Interviewer: We start with an antibody Fv against a PadR-like family transcriptional regulator from Gimesia.

Target: MLPNLTHLQFFVLSVLLDGQKSGREVRDLLATKHGQKKTLAAFYQLMSRLEESGMVKGWYESKHVEGVTIKERRYEILGSGIKAVEVQESFYSNVSSELNFGGAT

Starting design: VH: EVQLQQSGPELVKPGASVKVSCKASGYTFTKHYMYWVKQNHGESLEWIAYIEPAEDDAFYNQKFQGKATVTLDKSSSTAFMHLNSLTSEDSAVYYCARRKLALDFWGQGTLVTVSA VL: QAVVTQESALTTSPGETVTLTCRSSTGAITELHNVNWVQEKPDHLFSGLIGVTSYRAPGVPARFSGSLTGDKAVLTITGAQTEDEAIYFCALRYNSDWVFGGGTKLTVL

Predicted complex (target, then binder):
Amino acid sequence: MLPNLTHLQFFVLSVLLDGQKSGREVRDLLATKHGQKKTLAAFYQLMSRLEESGMVKGWYESKHVEGVTIKERRYEILGSGIKAVEVQESFYSNVSSELNFGGAT
Amino acid sequence: EVQLQQSGPELVKPGASVKVSCKASGYTFTKHYMYWVKQNHGESLEWIAYIEPAEDDAFYNQKFQGKATVTLDKSSSTAFMHLNSLTSEDSAVYYCARRKLALDFWGQGTLVTVSA
Amino acid sequence: QAVVTQESALTTSPGETVTLTCRSSTGAITELHNVNWVQEKPDHLFSGLIGVTSYRAPGVPARFSGSLTGDKAVLTITGAQTEDEAIYFCALRYNSDWVFGGGTKLTVL
Repeated sequence: MLPNLTHLQFFVLSVLLDGQKSGREVRDLLATKHGQKKTLAAFYQLMSRLEESGMVKGWYESKHVEGVTIKERRYEILGSGIKAVEVQESFYSNVSSELNFGGAT
Repeated sequence: EVQLQQSGPELVKPGASVKVSCKASGYTFTKHYMYWVKQNHGESLEWIAYIEPAEDDAFYNQKFQGKATVTLDKSSSTAFMHLNSLTSEDSAVYYCARRKLALDFWGQGTLVTVSA
Repeated sequence: QAVVTQESALTTSPGETVTLTCRSSTGAITELHNVNWVQEKPDHLFSGLIGVTSYRAPGVPARFSGSLTGDKAVLTITGAQTEDEAIYFCALRYNSDWVFGGGTKLTVL
């Protein structure tokens, strides 16, 4: 059984279920959708942990914008990340059923 | 139900350009990446590009850099691929396909024939 | 440029388990390659089966499964059906680029 996700890990992986995103996009979604404003350093520490655990793949893309080359880090959820989200959601569902009915196995 | 409806076949002369359209329906257009894939006569597939509709960011196979340009119109839920300076090597069937985690739905294909 | 290699053709029978393989010229296939499996039925009817190595797209029958075995990616069809007769492509991500395999023609007799 995969370890339980932290709150922030669960939100980031859930965001990435919608497909690959740039670090900027993920960080913005954390701030705007979940009220979790992170410093740049704290954000990339979170993402580095997800990469080290094998739940996320990060890579660099180069973009040419108005005569300037900008490098951005993009992220994509991996199979273990999808499974971790599913396990966490199943855990929440089982707890909810037990509180309401006490019958789910 | 999800559909990707592509524009009809194109017969063009060498040096011309073509614009292939891919109209999406049955899902939220900005929630999936749109991919473009070339199927050669030998049935081999080549990735051309993909575009992120929410951010209007396009990413290209280097082999098609300068050959293909992908764009979209969010108001009509339509993706476009423009091919320029066509040669006989560009004769192929071209597909759009959406992706979130898998390339689950594909368009019917657009035959492009480049003939003198 | 990386080359992705698949069996050119395989034959199976209804109800049998068949395994299609996908190999990379660069070495072992890992989770980082984001393996996708795509089915082409007659008249250029394409649909995606698997993404992210083993994630089954919604609506895809449970008999289709993706995994990594040794150095290769594998699509397993457990209990093949006659309607599974098709060409199967794998696709691998190499950083920002995608490369398709040559496709495996599966015949179900």

How does it sit?

Designer: All structures and outcomes here are computed, and none is measured. I number each chain sequentially, with HC for heavy and LC for light. HC Y33 and Y50 hydrogen-bond to target Q20, while HC E52, E55 and R99 form salt bridges with target R74, R24 and E76, respectively. HC L101, LC V52 and LC Y55 gather around target I82. This design is our first template.

Interviewer: What happens with HC L101->F / LC S96->E?

Designer: The variant is predicted to be deleterious. In the template, CDR-H3's L101 touches target I82 and CDR-L3's S96 hydrogen-bonds to target E61. Afterwards, no reliable pose emerges. Crowding or acid-acid repulsion could be responsible, but the swaps can't be separated.

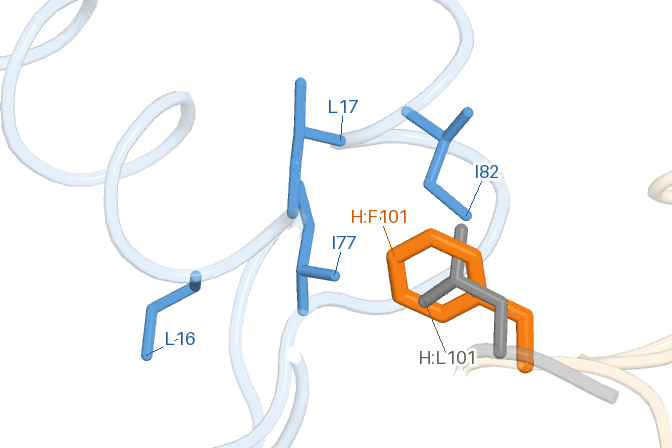
HC L101->F near target L16, L17, I77 and I82, with the old side chain gray, the new orange and target residues blue. In every panel, a dashed line is a polar contact in that particular model; the text follows the consensus of the predictions, so the two can differ.

Interviewer: And LC L32->E, in CDR-L1?

Designer: Predicted binding is much stronger, making this the template. Leucine lay against target K57 and hydrogen-bonded to it through the backbone. Glutamate keeps only the packing, but LC N95 gains a hydrogen bond to K57, and LC R93 no longer sits near that like charge. An acid plausibly suits this positive neighborhood.

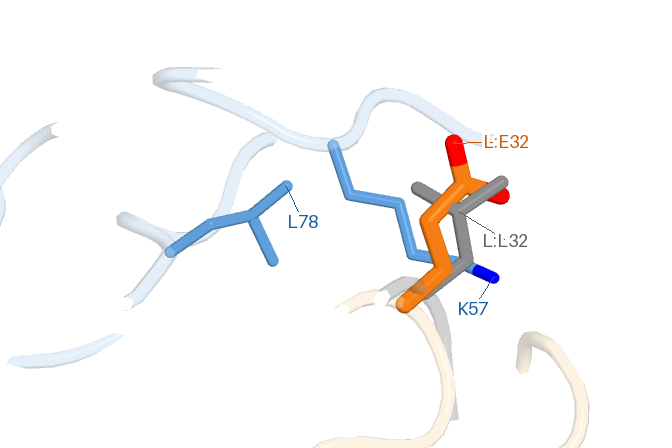
LC L32->E beside target K57 and L78.

Interviewer: What about its neighbor, LC E31->H?

Designer: That swap is predicted to be strongly deleterious. Glutamate hydrogen-bonded to the backbone of target G79 and S80, and with histidine the pose becomes uncertain. Those bonds may help anchor the loop.

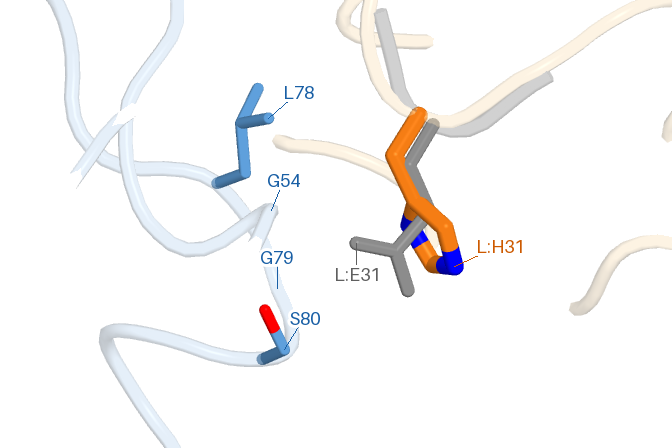
LC E31->H laid onto the earlier pose, near target G54, L78, G79 and S80.

Interviewer: How does HC K31->R / LC N95->T fare?

Designer: It comes out neutral in the predictions. In CDR-H1, arginine turns a glancing contact with target D18 into a salt bridge. In CDR-L3, threonine gives up the hydrogen bond to target K57 and rests against W59. Gain and loss may cancel, and the template stays.

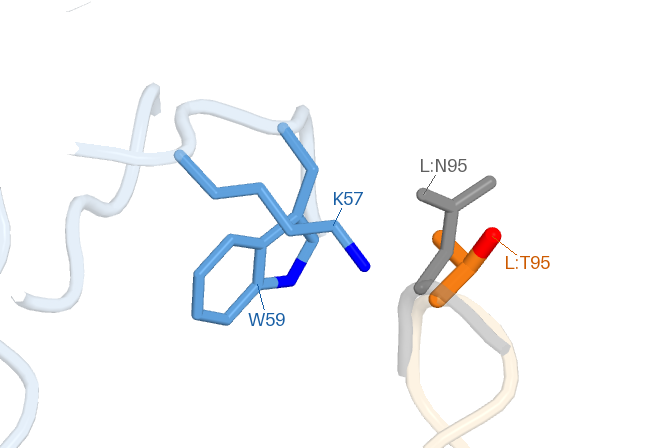
LC N95->T beside target K57 and W59.

Interviewer: And HC R99->Y, in CDR-H3?

Designer: Predicted binding is essentially unchanged, so it isn't kept. The salt bridge with target E76 dwindles to a light touch, while HC E52 gains one with target K21. Arginine appears dispensable here.

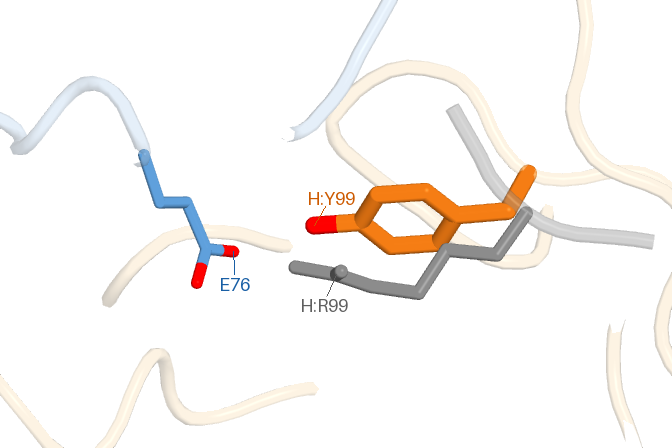
HC R99->Y beside target E76.

Interviewer: What does HC Y33->I / LC E32->G do?

Designer: It is predicted to be neutral, leaving the template in place. Isoleucine, in CDR-H1, still meets target Q20 but loses tyrosine's hydrogen bonds to that residue's backbone and to R74. Glycine trades packing against target K57 for a backbone hydrogen bond. New contacts between HC H32 and target D18 may compensate.

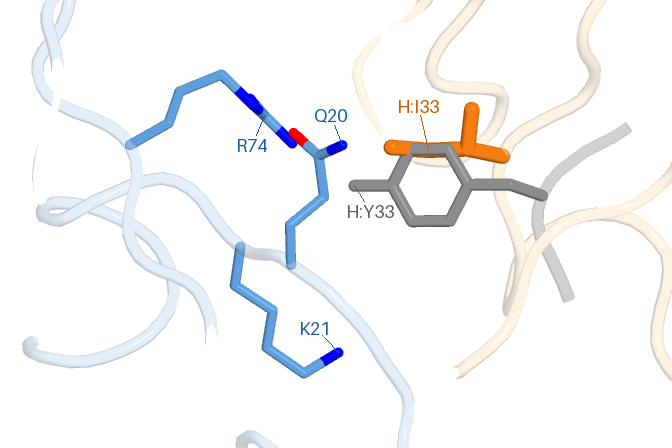
HC Y33->I near target Q20, K21 and R74.

Interviewer: What about HC E55->L / HC L103->F?

Designer: This pair is predicted to be beneficial and becomes the template. In CDR-H2, E55 bridged to target R24 but also pressed against the acidic E25. Leucine loses the bridge and keeps the packing, presumably without the repulsion. Neither side chain at CDR-H3 position 103 makes steady target contact, though an indirect contribution remains possible.

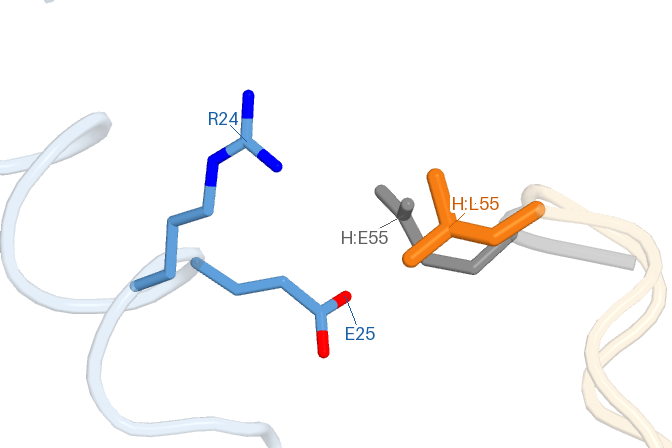
HC E55->L beside target R24 and E25.

Interviewer: And HC E52->D, also in CDR-H2?

Designer: The prediction is neutral, so glutamate stays in the template. The shorter acid loses the salt bridge to target R74 and remains near E25. That bridge seems to add little.

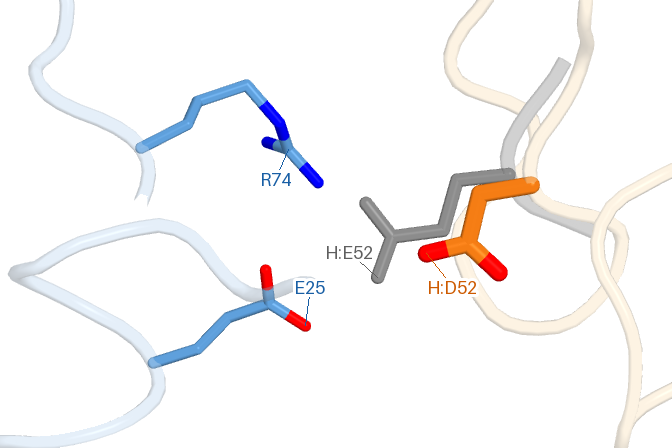
HC E52->D between target E25 and R74.

Interviewer: How about HC Y50->W / HC F59->M?

Designer: Predicted binding is far weaker. Around CDR-H2, Y50 touched target Q20 and hydrogen-bonded to E61, while F59 lay across E61, K63 and R74. The variant adopts a different pose, with tryptophan against target D18 and methionine lacking a steady partner. The original rings probably help position the antibody, though I can't apportion the loss.

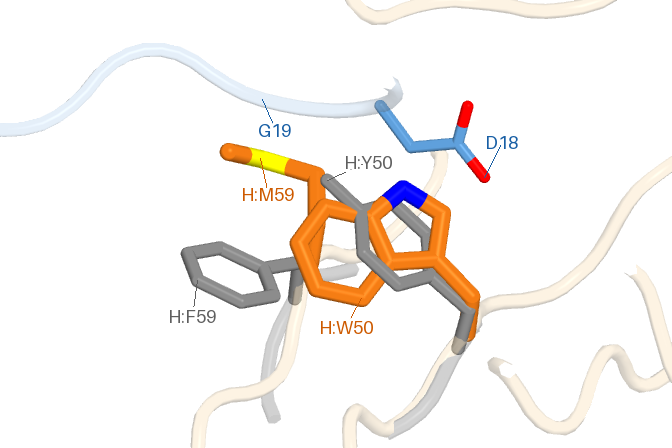
HC Y50->W / HC F59->M near target D18 and G19, with the old binder laid onto the new pose.

Interviewer: What happens with HC L101->Y?

Designer: It is predicted to be deleterious. Leucine only brushed target L16, L17, I77 and I82. Tyrosine presses against L17 and I82 and hydrogen-bonds to L17's backbone, while LC E31 loses packing with target G79. The added contacts don't explain the decline. Since the phenylalanine variant also fared worse, a ring may be too bulky here.

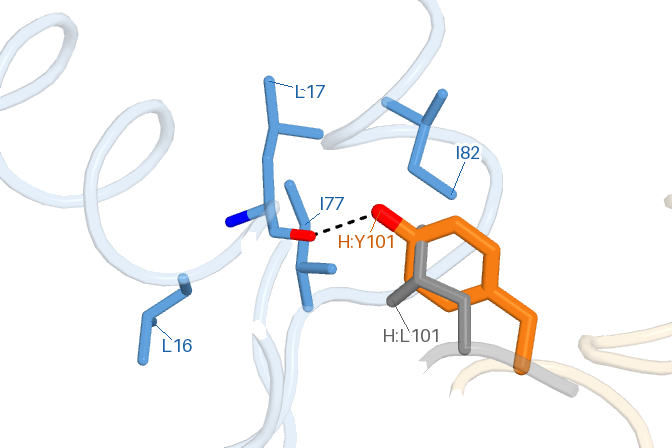
HC L101->Y among target L16, L17, I77 and I82.

Interviewer: And HC Y33->A / LC N95->Y?

Designer: The predicted effect is strongly deleterious. The pose changes, and HC position 33 loses target Q20 and R74, merely grazing D18. LC position 95 leaves target K57 and W59 to skim G19 and E76. Either lost bulk at the former or added bulk at the latter could unseat the antibody.

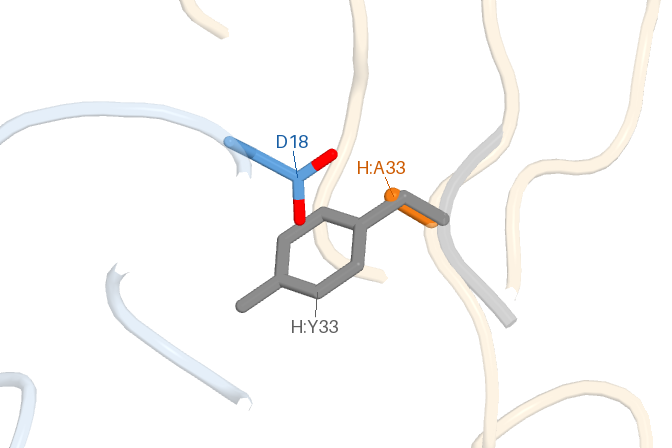
HC Y33->A near target D18, with the old binder laid onto the new pose.

Interviewer: What about HC E52->D / HC R99->L?

Designer: Predicted binding is stronger, and this becomes the template. The salt bridges to target R74 and E76 both disappear, and leucine lightly touches target D18, G19 and Q20. Meanwhile HC H32 hydrogen-bonds to the backbone of target D18, and HC K31's backbone bonds to target K21. Aspartate alone was neutral, so leucine or the combination probably helps, perhaps by letting CDR-H1 settle against this target loop.

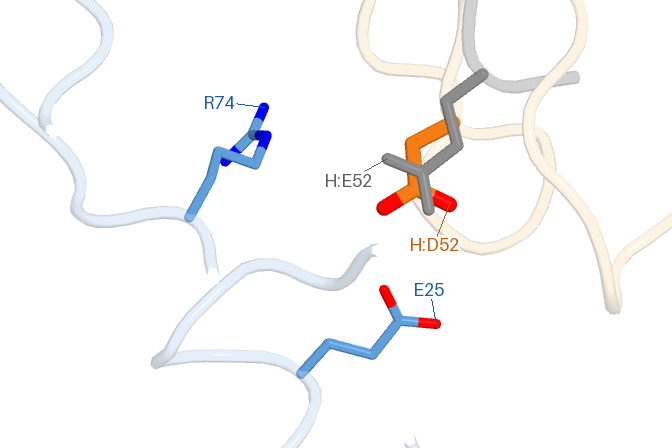
HC E52->D between target E25 and R74.

Interviewer: How does HC Y35->T fare?

Designer: Much weaker binding is predicted. At the end of CDR-H1, tyrosine hydrogen-bonded to target Q20, which threonine seems too short to reach. HC Y33 and Y50 gain bonds to Q20, but the new contacts of HC K31 and H32 vanish. Y35 may support that arrangement.

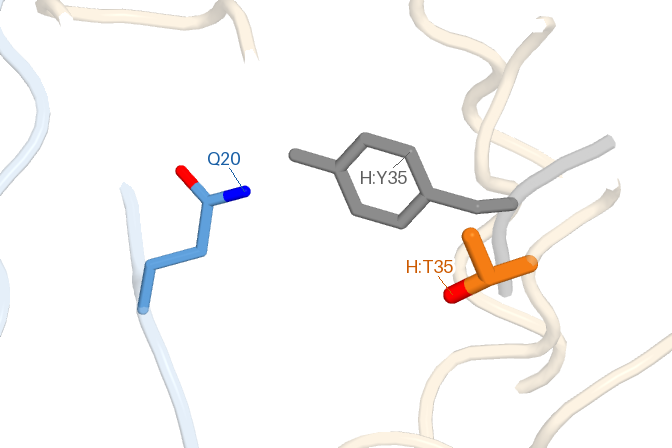
HC Y35->T near target Q20.

Interviewer: And HC Y33->H?

Designer: The swap is predicted to be deleterious. Tyrosine lay against target Q20 and R74 and hydrogen-bonded to the backbone of S22. Histidine retains only Q20, and new salt bridges elsewhere don't make up the difference. Given that isoleucine was tolerated in a paired swap, hydrophobic bulk may matter more than the hydroxyl.

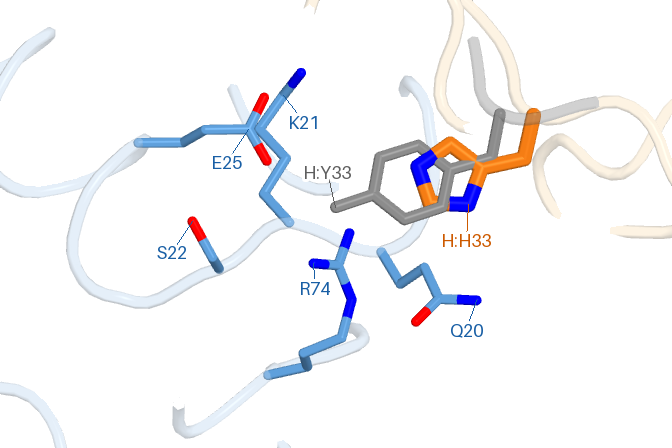
HC Y33->H near target Q20, K21, S22, E25 and R74.

Interviewer: What does HC A58->M / HC F59->Y do?

Designer: Predictions put it level with the template, so it isn't carried forward. In CDR-H2, methionine grazes target K63 just as alanine did. Tyrosine preserves the ring's contacts with target E61, K63 and R74, adding a hydrogen bond to R74 without evident benefit.

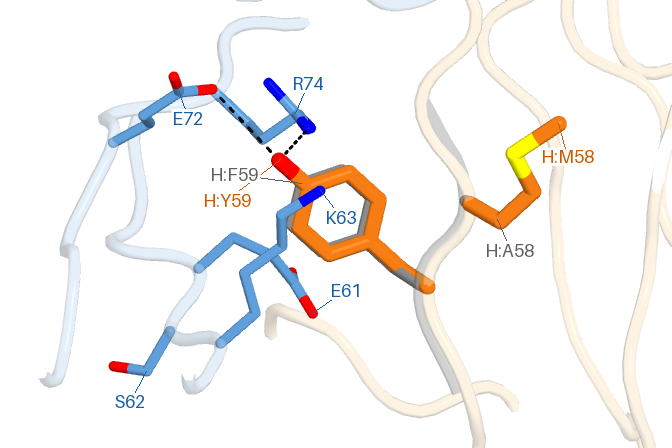
HC A58->M / HC F59->Y near target E61, S62, K63, E72 and R74.

Interviewer: Which design comes out best overall?

Designer: The one carrying LC L32->E and HC E52->D / E55->L / R99->L / L103->F. Its predicted binding is much stronger than the starting design's, and its interface is modelled with confidence. LC E32 now forms a salt bridge with target K57.

Final design: VH: EVQLQQSGPELVKPGASVKVSCKASGYTFTKHYMYWVKQNHGESLEWIAYIDPALDDAFYNQKFQGKATVTLDKSSSTAFMHLNSLTSEDSAVYYCARLKLAFDFWGQGTLVTVSA VL: QAVVTQESALTTSPGETVTLTCRSSTGAITEEHNVNWVQEKPDHLFSGLIGVTSYRAPGVPARFSGSLTGDKAVLTITGAQTEDEAIYFCALRYNSDWVFGGGTKLTVL

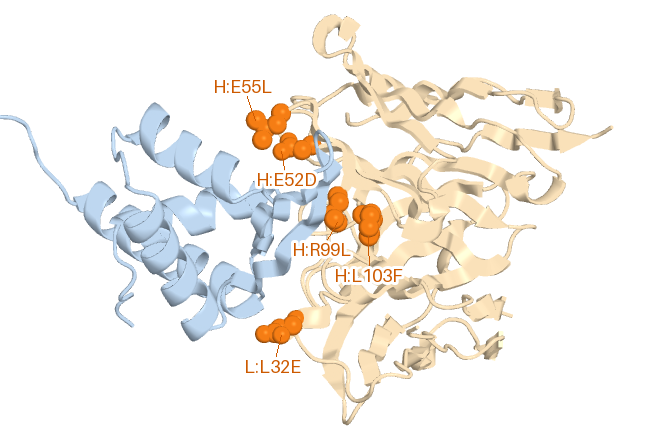
The final complex, with the target pale blue, the binder pale orange and side chains differing from the start as orange spheres.

Interviewer: So what does this target want from a binder?

Designer: The predictions favor tyrosines at HC 33 and 35 around target Q20, with Y50 and an aromatic HC 59 against E61 and R74. They favor acids at LC 31, by the target's G79 and S80 backbone, and at LC 32, beside K57, although glycine there was tolerated in a pair. Leucine suits HC 101 near target I82 and, on evidence from paired swaps, HC 55 beside E25 and HC 99 by the D18 loop.

They argue against rings at HC 101, histidine at LC 31 or HC 33, and shortening HC Y35. An extra salt bridge or hydrogen bond does not by itself promise stronger predicted binding.